Designing a minibinder against an FAD-binding domain of a rice aldehyde oxidase

An exposed strand edge poses a double chemical problem. Its backbone offers hydrogen bonds to a partner strand, but that partner's side chains must also suit the surfaces on either side, here a mixture of nonpolar and charged groups. The target was the FAD-binding PCMH-type domain of probable aldehyde oxidase 3 from Oryza sativa subsp. japonica. All structures and outcomes described here were computed, not measured.

Target sequence: VVVTGDGWFHPKSVEEFHRLFDSNLFDERSVKIVASNTGSGVYKDQDLHDKYINISQIPELSAINRSSKGVEIGAVVSISQAIDILSDGGAVFRKIADHLSKVASPFVRNTATIGGNIIMAQRLSFSSDIATVLLAAGSTVTIQVAAKRMCITLEEFLKQPPCDSRTLLVSISIPDWGSDDGITFQTFRAAPR

Starting binder sequence: MTEEEKKIVEERAELARKEVAKIKRKPGEKVHTTLYFNLDSDYLFLRVRPIPDGPDELEVIVL

The predicted pose of the binder on its target:
Amino acid sequence: VVVTGDGWFHPKSVEEFHRLFDSNLFDERSVKIVASNTGSGVYKDQDLHDKYINISQIPELSAINRSSKGVEIGAVVSISQAIDILSDGGAVFRKIADHLSKVASPFVRNTATIGGNIIMAQRLSFSSDIATVLLAAGSTVTIQVAAKRMCITLEEFLKQPPCDSRTLLVSISIPDWGSDDGITFQTFRAAPR
Amino acid sequence: MTEEEKKIVEERAELARKEVAKIKRKPGEKVHTTLYFNLDSDYLFLRVRPIPDGPDELEVIVL
Repeated sequence: VVVTGDGWFHPKSVEEFHRLFDSNLFDERSVKIVASNTGSGVYKDQDLHDKYINISQIPELSAINRSSKGVEIGAVVSISQAIDILSDGGAVFRKIADHLSKVASPFVRNTATIGGNIIMAQRLSFSSDIATVLLAAGSTVTIQVAAKRMCITLEEFLKQPPCDSRTLLVSISIPDWGSDDGITFQTFRAAPR
Repeated sequence: MTEEEKKIVEERAELARKEVAKIKRKPGEKVHTTLYFNLDSDYLFLRVRPIPDGPDELEVIVL
């Protein structure tokens, strides 16, 4: 479970993630949760003072599940991958994908995760164009605290105080309104240009 | 919220009403519109659903 001496942990399951907090290996108030495939992203200068948990190796958090009710996108799925998934869906999903493509640079789309953006929107009380479109689409989130898994609306999630490090955002679910009862989803701009 | 921000919200609400007016409806059909946006962005999002009764409704959610 514990893999490195450089202050990084790489749990391979949700169970391993939660077990880290029972092991007294770090101050949970100072640990940082990251979803990165670049290794550490920071070398050498953070030995022993900062601890990081990289959740990108937890398979459940990378899962993508399609159903008649919509699409569930794991929290560590990149924005680029989310765009691809939504582009292959119904009209509402394609509108969301088009919006995501406009608001995120290619670098951001390939390196940032959909879950990371939502966490940042909650933590900083900053509005995110990505979080806003997902909210407008009626999205829900699945979170896990210890052994308890909960599904709440994205609206409720964004109203909560910042999650502590024990709380794991597992996935975002976007409902499929494509064939629904006259529901229309539109995007537009307030100012020309 | 400042007076300038309130003005922006009202301007965007009016834009939403104009966009909703373009949507083809059955005669007598009423809708509930939710407008989503954040003040740091010019992108606006509408979710429009039919409702059985009442006047048209507009709800504004600002992040």

The binder had 63 residues, so higher numbers always refer to the target. Its second strand ran along the target's edge, with D42, L44, L46 and V48 making backbone hydrogen bonds to A190, F188, Q186 and T184, respectively. Y43 and F45 reached toward the target's helices, the preceding loop met S127 and D129, and the binder's first helix lay against F188 and A190.

The first variant was R49L+L63I. Binder R49 had only grazed target I183, while L63 rested on T132 and L135. Upon these replacements, the complex was predicted to form less readily. L49 packed against I183 and I63 kept the same partners, so the contacts did not explain the decline. The starting design was retained.

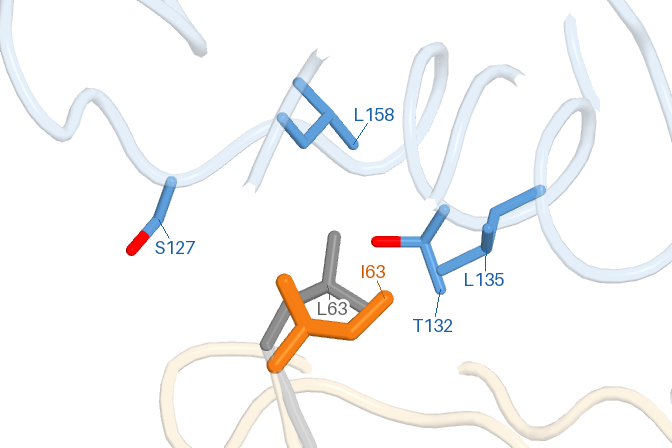
L63I beside target S127, T132, L135 and L158, with the old side chain gray, the new one orange and target residues blue. Throughout, dashed lines are the polar contacts of just the one model drawn; some don't hold up in repeat predictions, and the text doesn't count them.

In Y43F+L46M, the original Y43 had lain against target H99, V103 and R189, and L46 against F188. The predicted consequence was improved binding. F43 kept the tyrosine's partners and added D129, while M46 kept its backbone bond and also packed on Q186. Removing the hydroxyl may have let the ring settle better, or flexible methionine may have covered the strand more fully. Both replacements were carried forward.

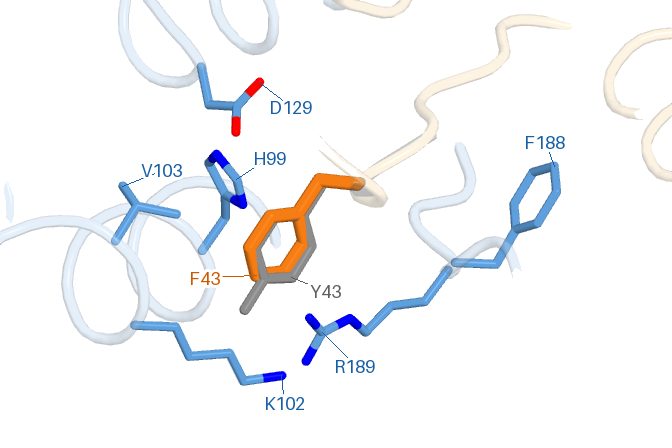
Y43F among target H99, K102, V103, D129, F188 and R189.

D40P+F43G replaced an aspartate hydrogen-bonded to target S127 and the ring lying on H99, V103, D129 and R189. The modelled outcome was a greatly destabilized complex. P40 made no lasting contact, G43 only brushed D129, and the binder shifted, with F45 now meeting V103 and R189 and its first helix losing contacts. Glycine probably left a gap and proline may have distorted the loop. The pair was discarded.

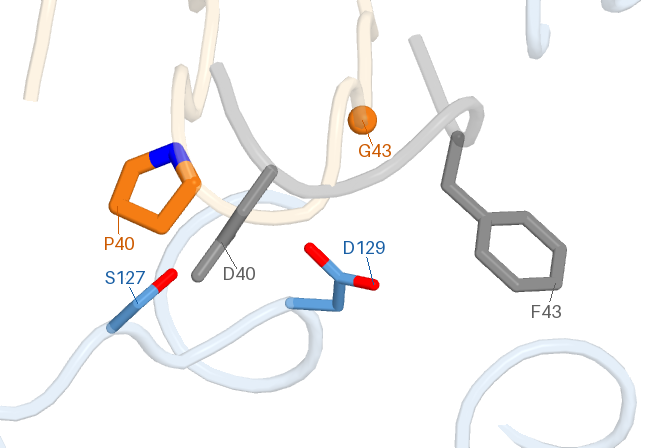
F43G and D40P near target S127 and D129, with the old binder laid onto the new pose.

Next came E19A+R47M. Binder E19 had rested on target F188, and R47 on W177 and I183. In the model, this variant looked like a better binder than the best design so far. A19 scarcely reached Q186 and F188, whereas M47 packed against W177 and F185. Each replacement removed a charge beside an aromatic surface, plausibly lowering the cost of shedding water, though their shares could not be separated. Both were kept, and subsequent variants were built on Y43F+L46M+E19A+R47M.

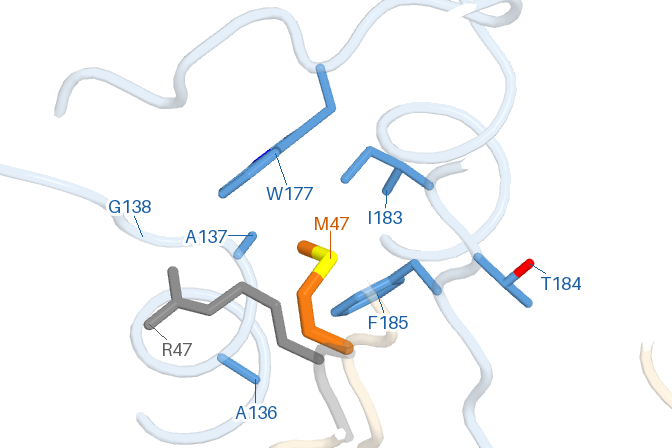
R47M with target A136, A137, W177, I183 and F185 among its neighbours.

D42G+R49A altered both ends of the binder strand. D42 had formed a salt bridge with target R189 and a backbone bond with A190, and R49 by now lay on W177 and I183. In the presence of these replacements, predicted binding appeared sharply diminished. No reliable binding arrangement emerged. Losing the charge pair, loosening the loop and uncovering W177 were all possible causes.

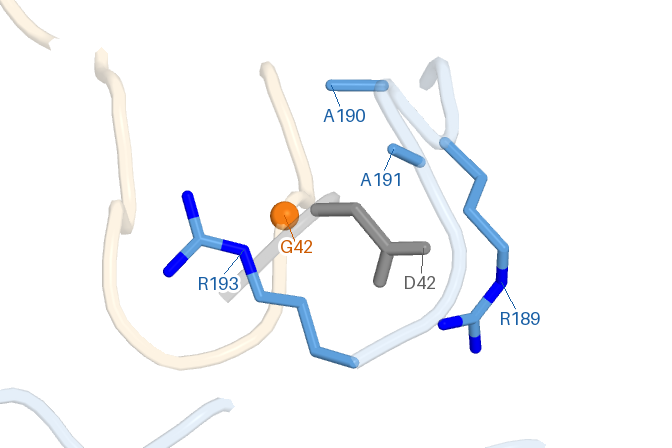
D42G beside target R189, A190, A191 and R193.

D40Q+F43E changed the binder's hydrogen-bond partner for S127 and its ring against H99, V103, D129 and R189. Under this pair, predicted affinity went down steeply. The binder could not be placed with confidence. Although glutamate might have paired with R189, it would also have brought negative charge near D129 and covered V103 poorly.

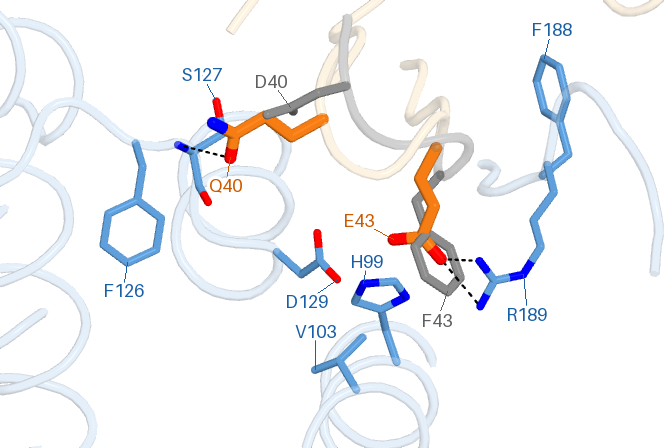
F43E and D40Q near target H99, V103, S127, D129 and R189.

In D40N+V48L, the outgoing D40 had bonded to target S127, and V48 had bonded through its backbone to T184. Upon these replacements, the modelled complex formed far less readily. L48 kept that bond and added packing on T184, but N40 only skimmed S125 and S127. Binder N38 also lost its bond to D129, and F43 left H99. The loop may have depended on aspartate, or leucine may have suited the strand less than valine.

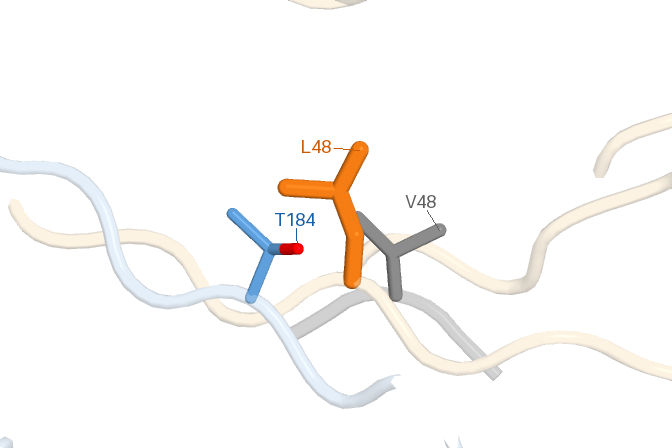
V48L beside target T184.

I23H+S41R replaced an isoleucine resting on target T184 and a serine hydrogen-bonded to D129. The consequence, as computed, was worse binding. H23 gained a hydrogen bond to T184, and R41 packed on S127 and formed a salt bridge with D129, while binder N38 lost its own bond to D129. The new polar contacts may not have repaid the cost of dehydrating and ordering these side chains.

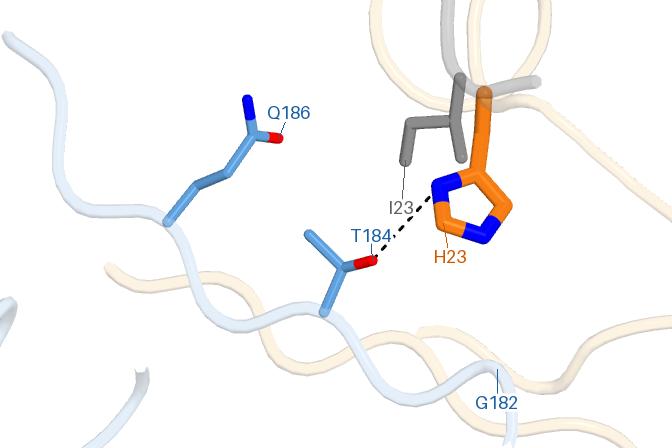
I23H near target G182, T184 and Q186.

Y36W+F43T altered the binder's tyrosine on L135 and A136 and its phenylalanine on H99, V103, D129 and R189. The predicted outcome was strong destabilization of the complex. W36 kept the tyrosine's partners, but T43 made only glancing contact with D129 and F188, and D40 lost its bond to S127. Threonine was probably too short to replace the ring, although tryptophan's bulk could also have contributed.

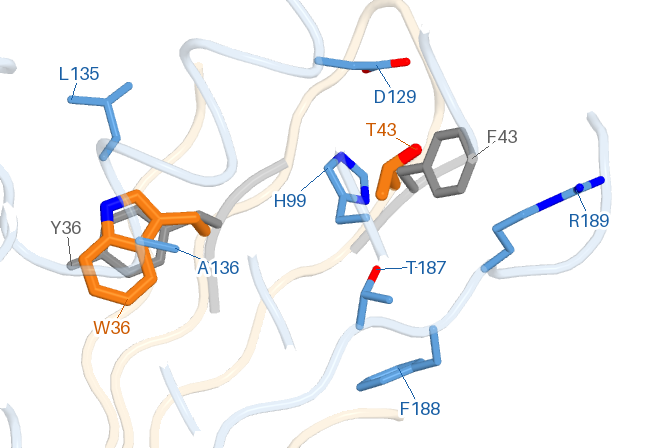
F43T and Y36W with target H99, D129, L135, A136, F188 and R189.

F43I+V48I replaced that same ring and the valine paired with target T184. This variant looked, in the prediction, like a much worse binder than the best design so far. I48 kept the backbone bond and packed on T184. I43 reached H99 and R189 but neither V103 nor D129, suggesting that a branched nonpolar side chain could not reproduce the coverage of a flat ring.

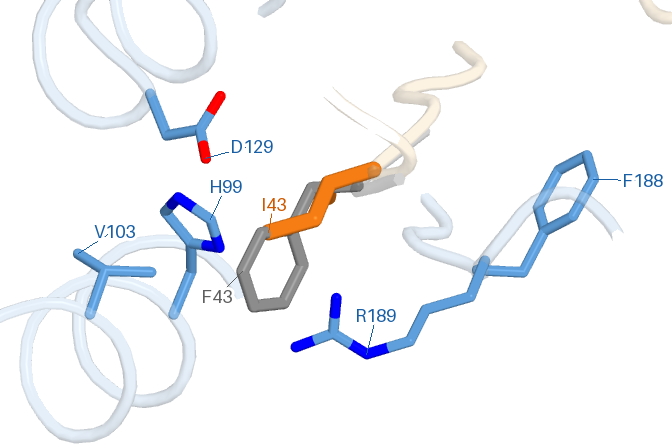
F43I among target H99, V103, D129, F188 and R189.

In D42Q+F45L, the original D42 had paired with target R189, and F45 had sat among H99, D129, T132, V133 and T187. With these replacements present, modelled binding appeared greatly diminished. Q42 kept the backbone bond to A190 but offered R189 only a neutral hydrogen bond. L45 gained A136 and F185 while losing H99 and D129, and F43 also left H99. Weaker electrostatic attraction and poorer coverage of H99 were both plausible costs.

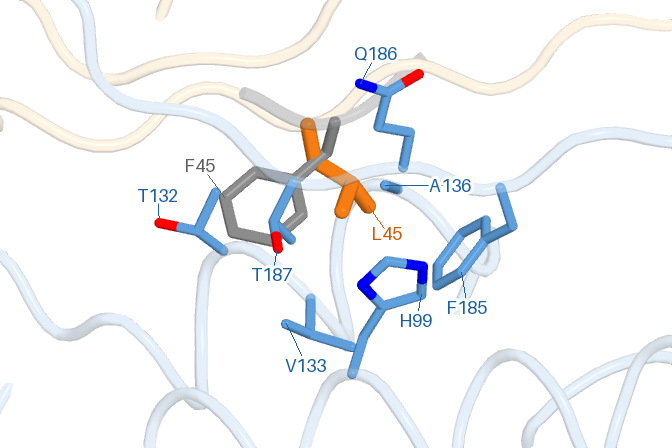
F45L among target H99, T132, V133, A136, F185 and T187.

L44I+M47L exchanged the leucine lying on target F188 and A190 and the methionine lying on W177 and F185. Under these replacements, computed affinity fell a long way. Both new residues kept their predecessors' partners, though binder N38 and F45 lost contact with D129. The local contacts offered little explanation; altered branching may have changed how the strand was seated.

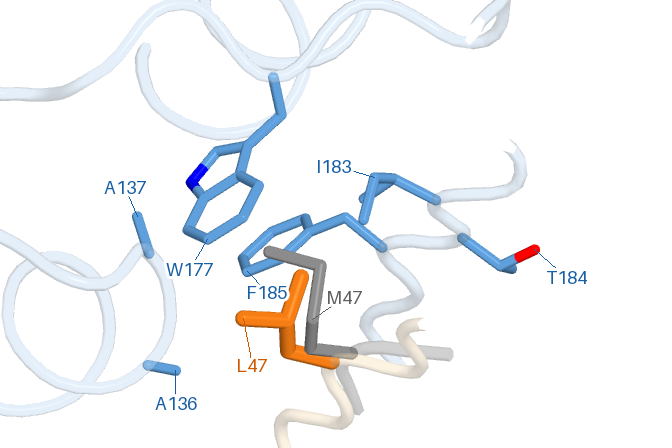
M47L near target A136, A137, W177, I183 and F185.

A16L+L44A changed a helix alanine that just reached target F188 and the strand leucine covering F188 and A190. Upon this exchange, the complex was predicted to form much less readily. The model found no dependable pose. A leucine supplied from the helix may have been unable to fill the space vacated on the strand, or may itself have crowded F188.

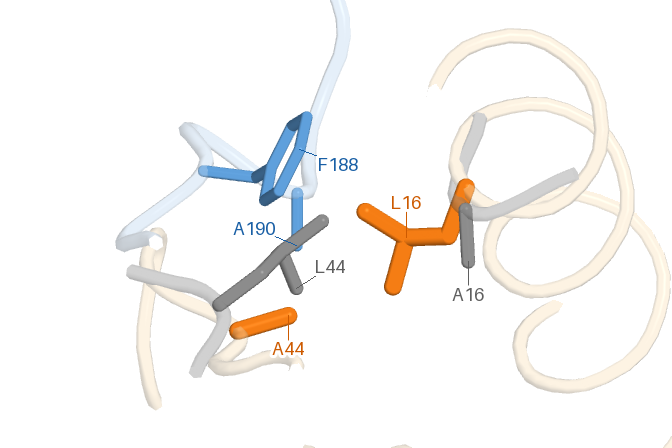
L44A and A16L beside target F188 and A190.

F45Y+M46E replaced the ring among target H99, D129, T132, V133 and T187 and the methionine across Q186 and F188. Here the predicted consequence was that binding worsened. Y45 gained a hydrogen bond to H99, while E46 kept its backbone bond and its contact with F188 but no longer packed on Q186. Burying a hydroxyl, or placing a carboxylate against F188, may have cost more than the new bond returned.

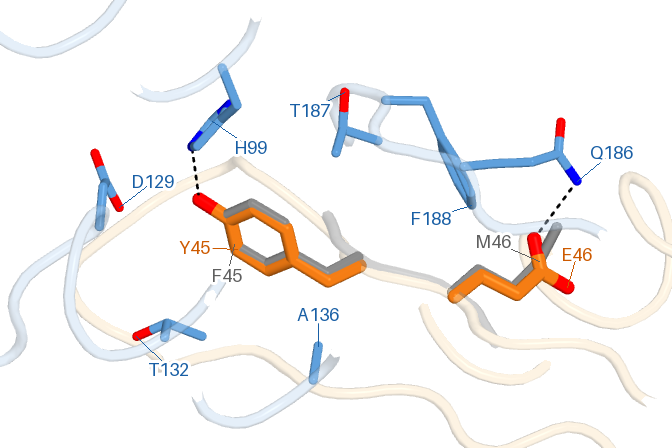
F45Y and M46E with target H99, D129, T132, Q186, T187 and F188.

L44F+F45W enlarged adjacent binder residues, the leucine on F188 and A190 and the phenylalanine between the target's helices and T187. The computed outcome was a severely destabilized complex. No trustworthy pose was obtained. Either larger side chain could have held the strands too far apart for backbone pairing.

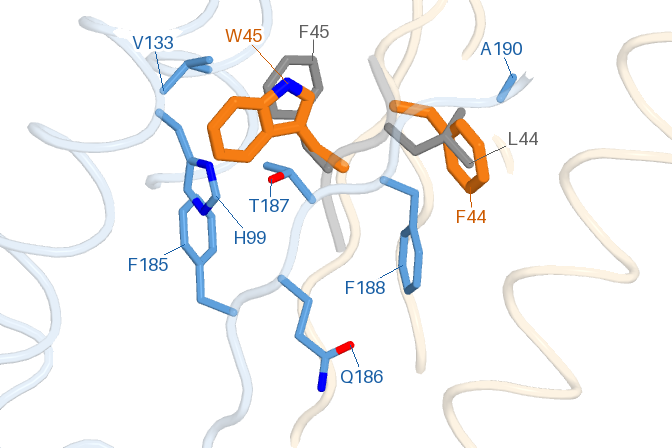
F45W and L44F near target H99, V133, F185, T187, F188 and A190.

M46L+M47R restored the starting residues where methionines had covered target Q186 and F188, and W177 and F185. By prediction, the variant looked like a far worse binder than the best design so far. L46 kept its backbone bond but lost the packing on Q186. R47 bonded to the backbone of A136 and lay on W177 and I183 rather than F185. This suggested that at least one methionine had mattered in the earlier gains.

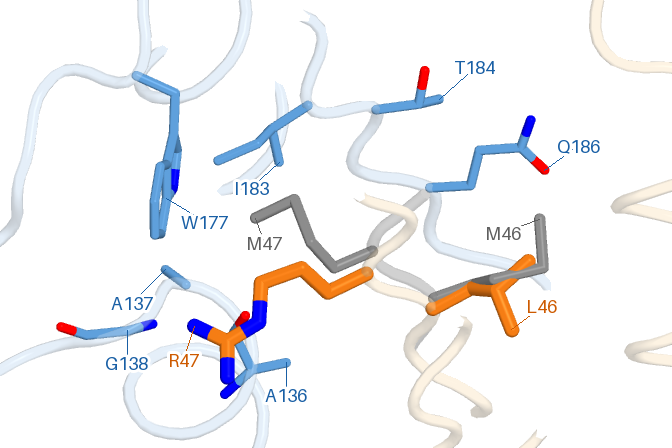
M47R and M46L near target A136, W177, I183 and Q186.

Y36L+M46H replaced the binder's tyrosine on L135 and A136 and its methionine on Q186 and F188. In the presence of this pair, predicted binding appeared much diminished. Both kept their partners and H46 added a hydrogen bond to Q186, but N38 and F45 lost contact with D129. The cause was unclear; leucine may have covered less of the helix, or histidine may have been too polar beside F188.

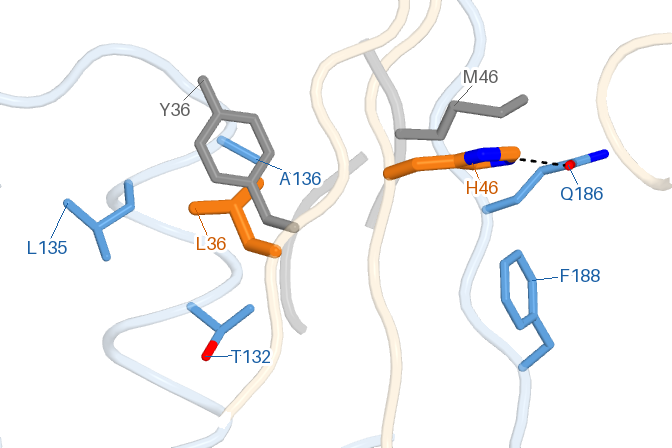
M46H and Y36L with target T132, L135, A136, Q186 and F188.

The best design overall carried E19A+Y43F+L46M+R47M. It was predicted to bind far better than the starting design, with a confidently modelled interface.

Final binder sequence: MTEEEKKIVEERAELARKAVAKIKRKPGEKVHTTLYFNLDSDFLFMMVRPIPDGPDELEVIVL

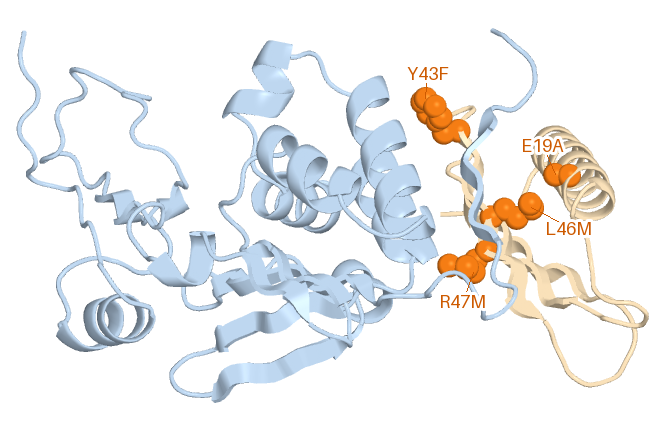
The whole final complex, with the target pale blue, the binder pale orange and side chains that differ from the start shown as orange spheres.

Because replacements always came in pairs, the preferences at individual positions remained inferences. The predictions favored a binder strand paired with the target's backbone from T184 to A190, carrying phenylalanine at 43 against H99, V103 and R189, and at 45 against T132, V133 and T187. They favored leucine at 44 over F188 and A190, flexible, uncharged methionines at 46 over Q186 and F188 and at 47 against W177 and F185, and valine at 48. Around this core, they favored keeping binder Y36 on target L135 and A136, short polar residues at 38, 40 and 41 facing S127 and D129, and aspartate at 42 opposite R189.

The predictions disfavored removing the ring at 43, resizing the side chains at 44 and 45, making 46 polar and disturbing the loop, where loss of the bond from binder N38 to target D129 often accompanied a decline. They favored close nonpolar fit and preservation of the existing polar contacts over simply adding hydrogen bonds or salt bridges.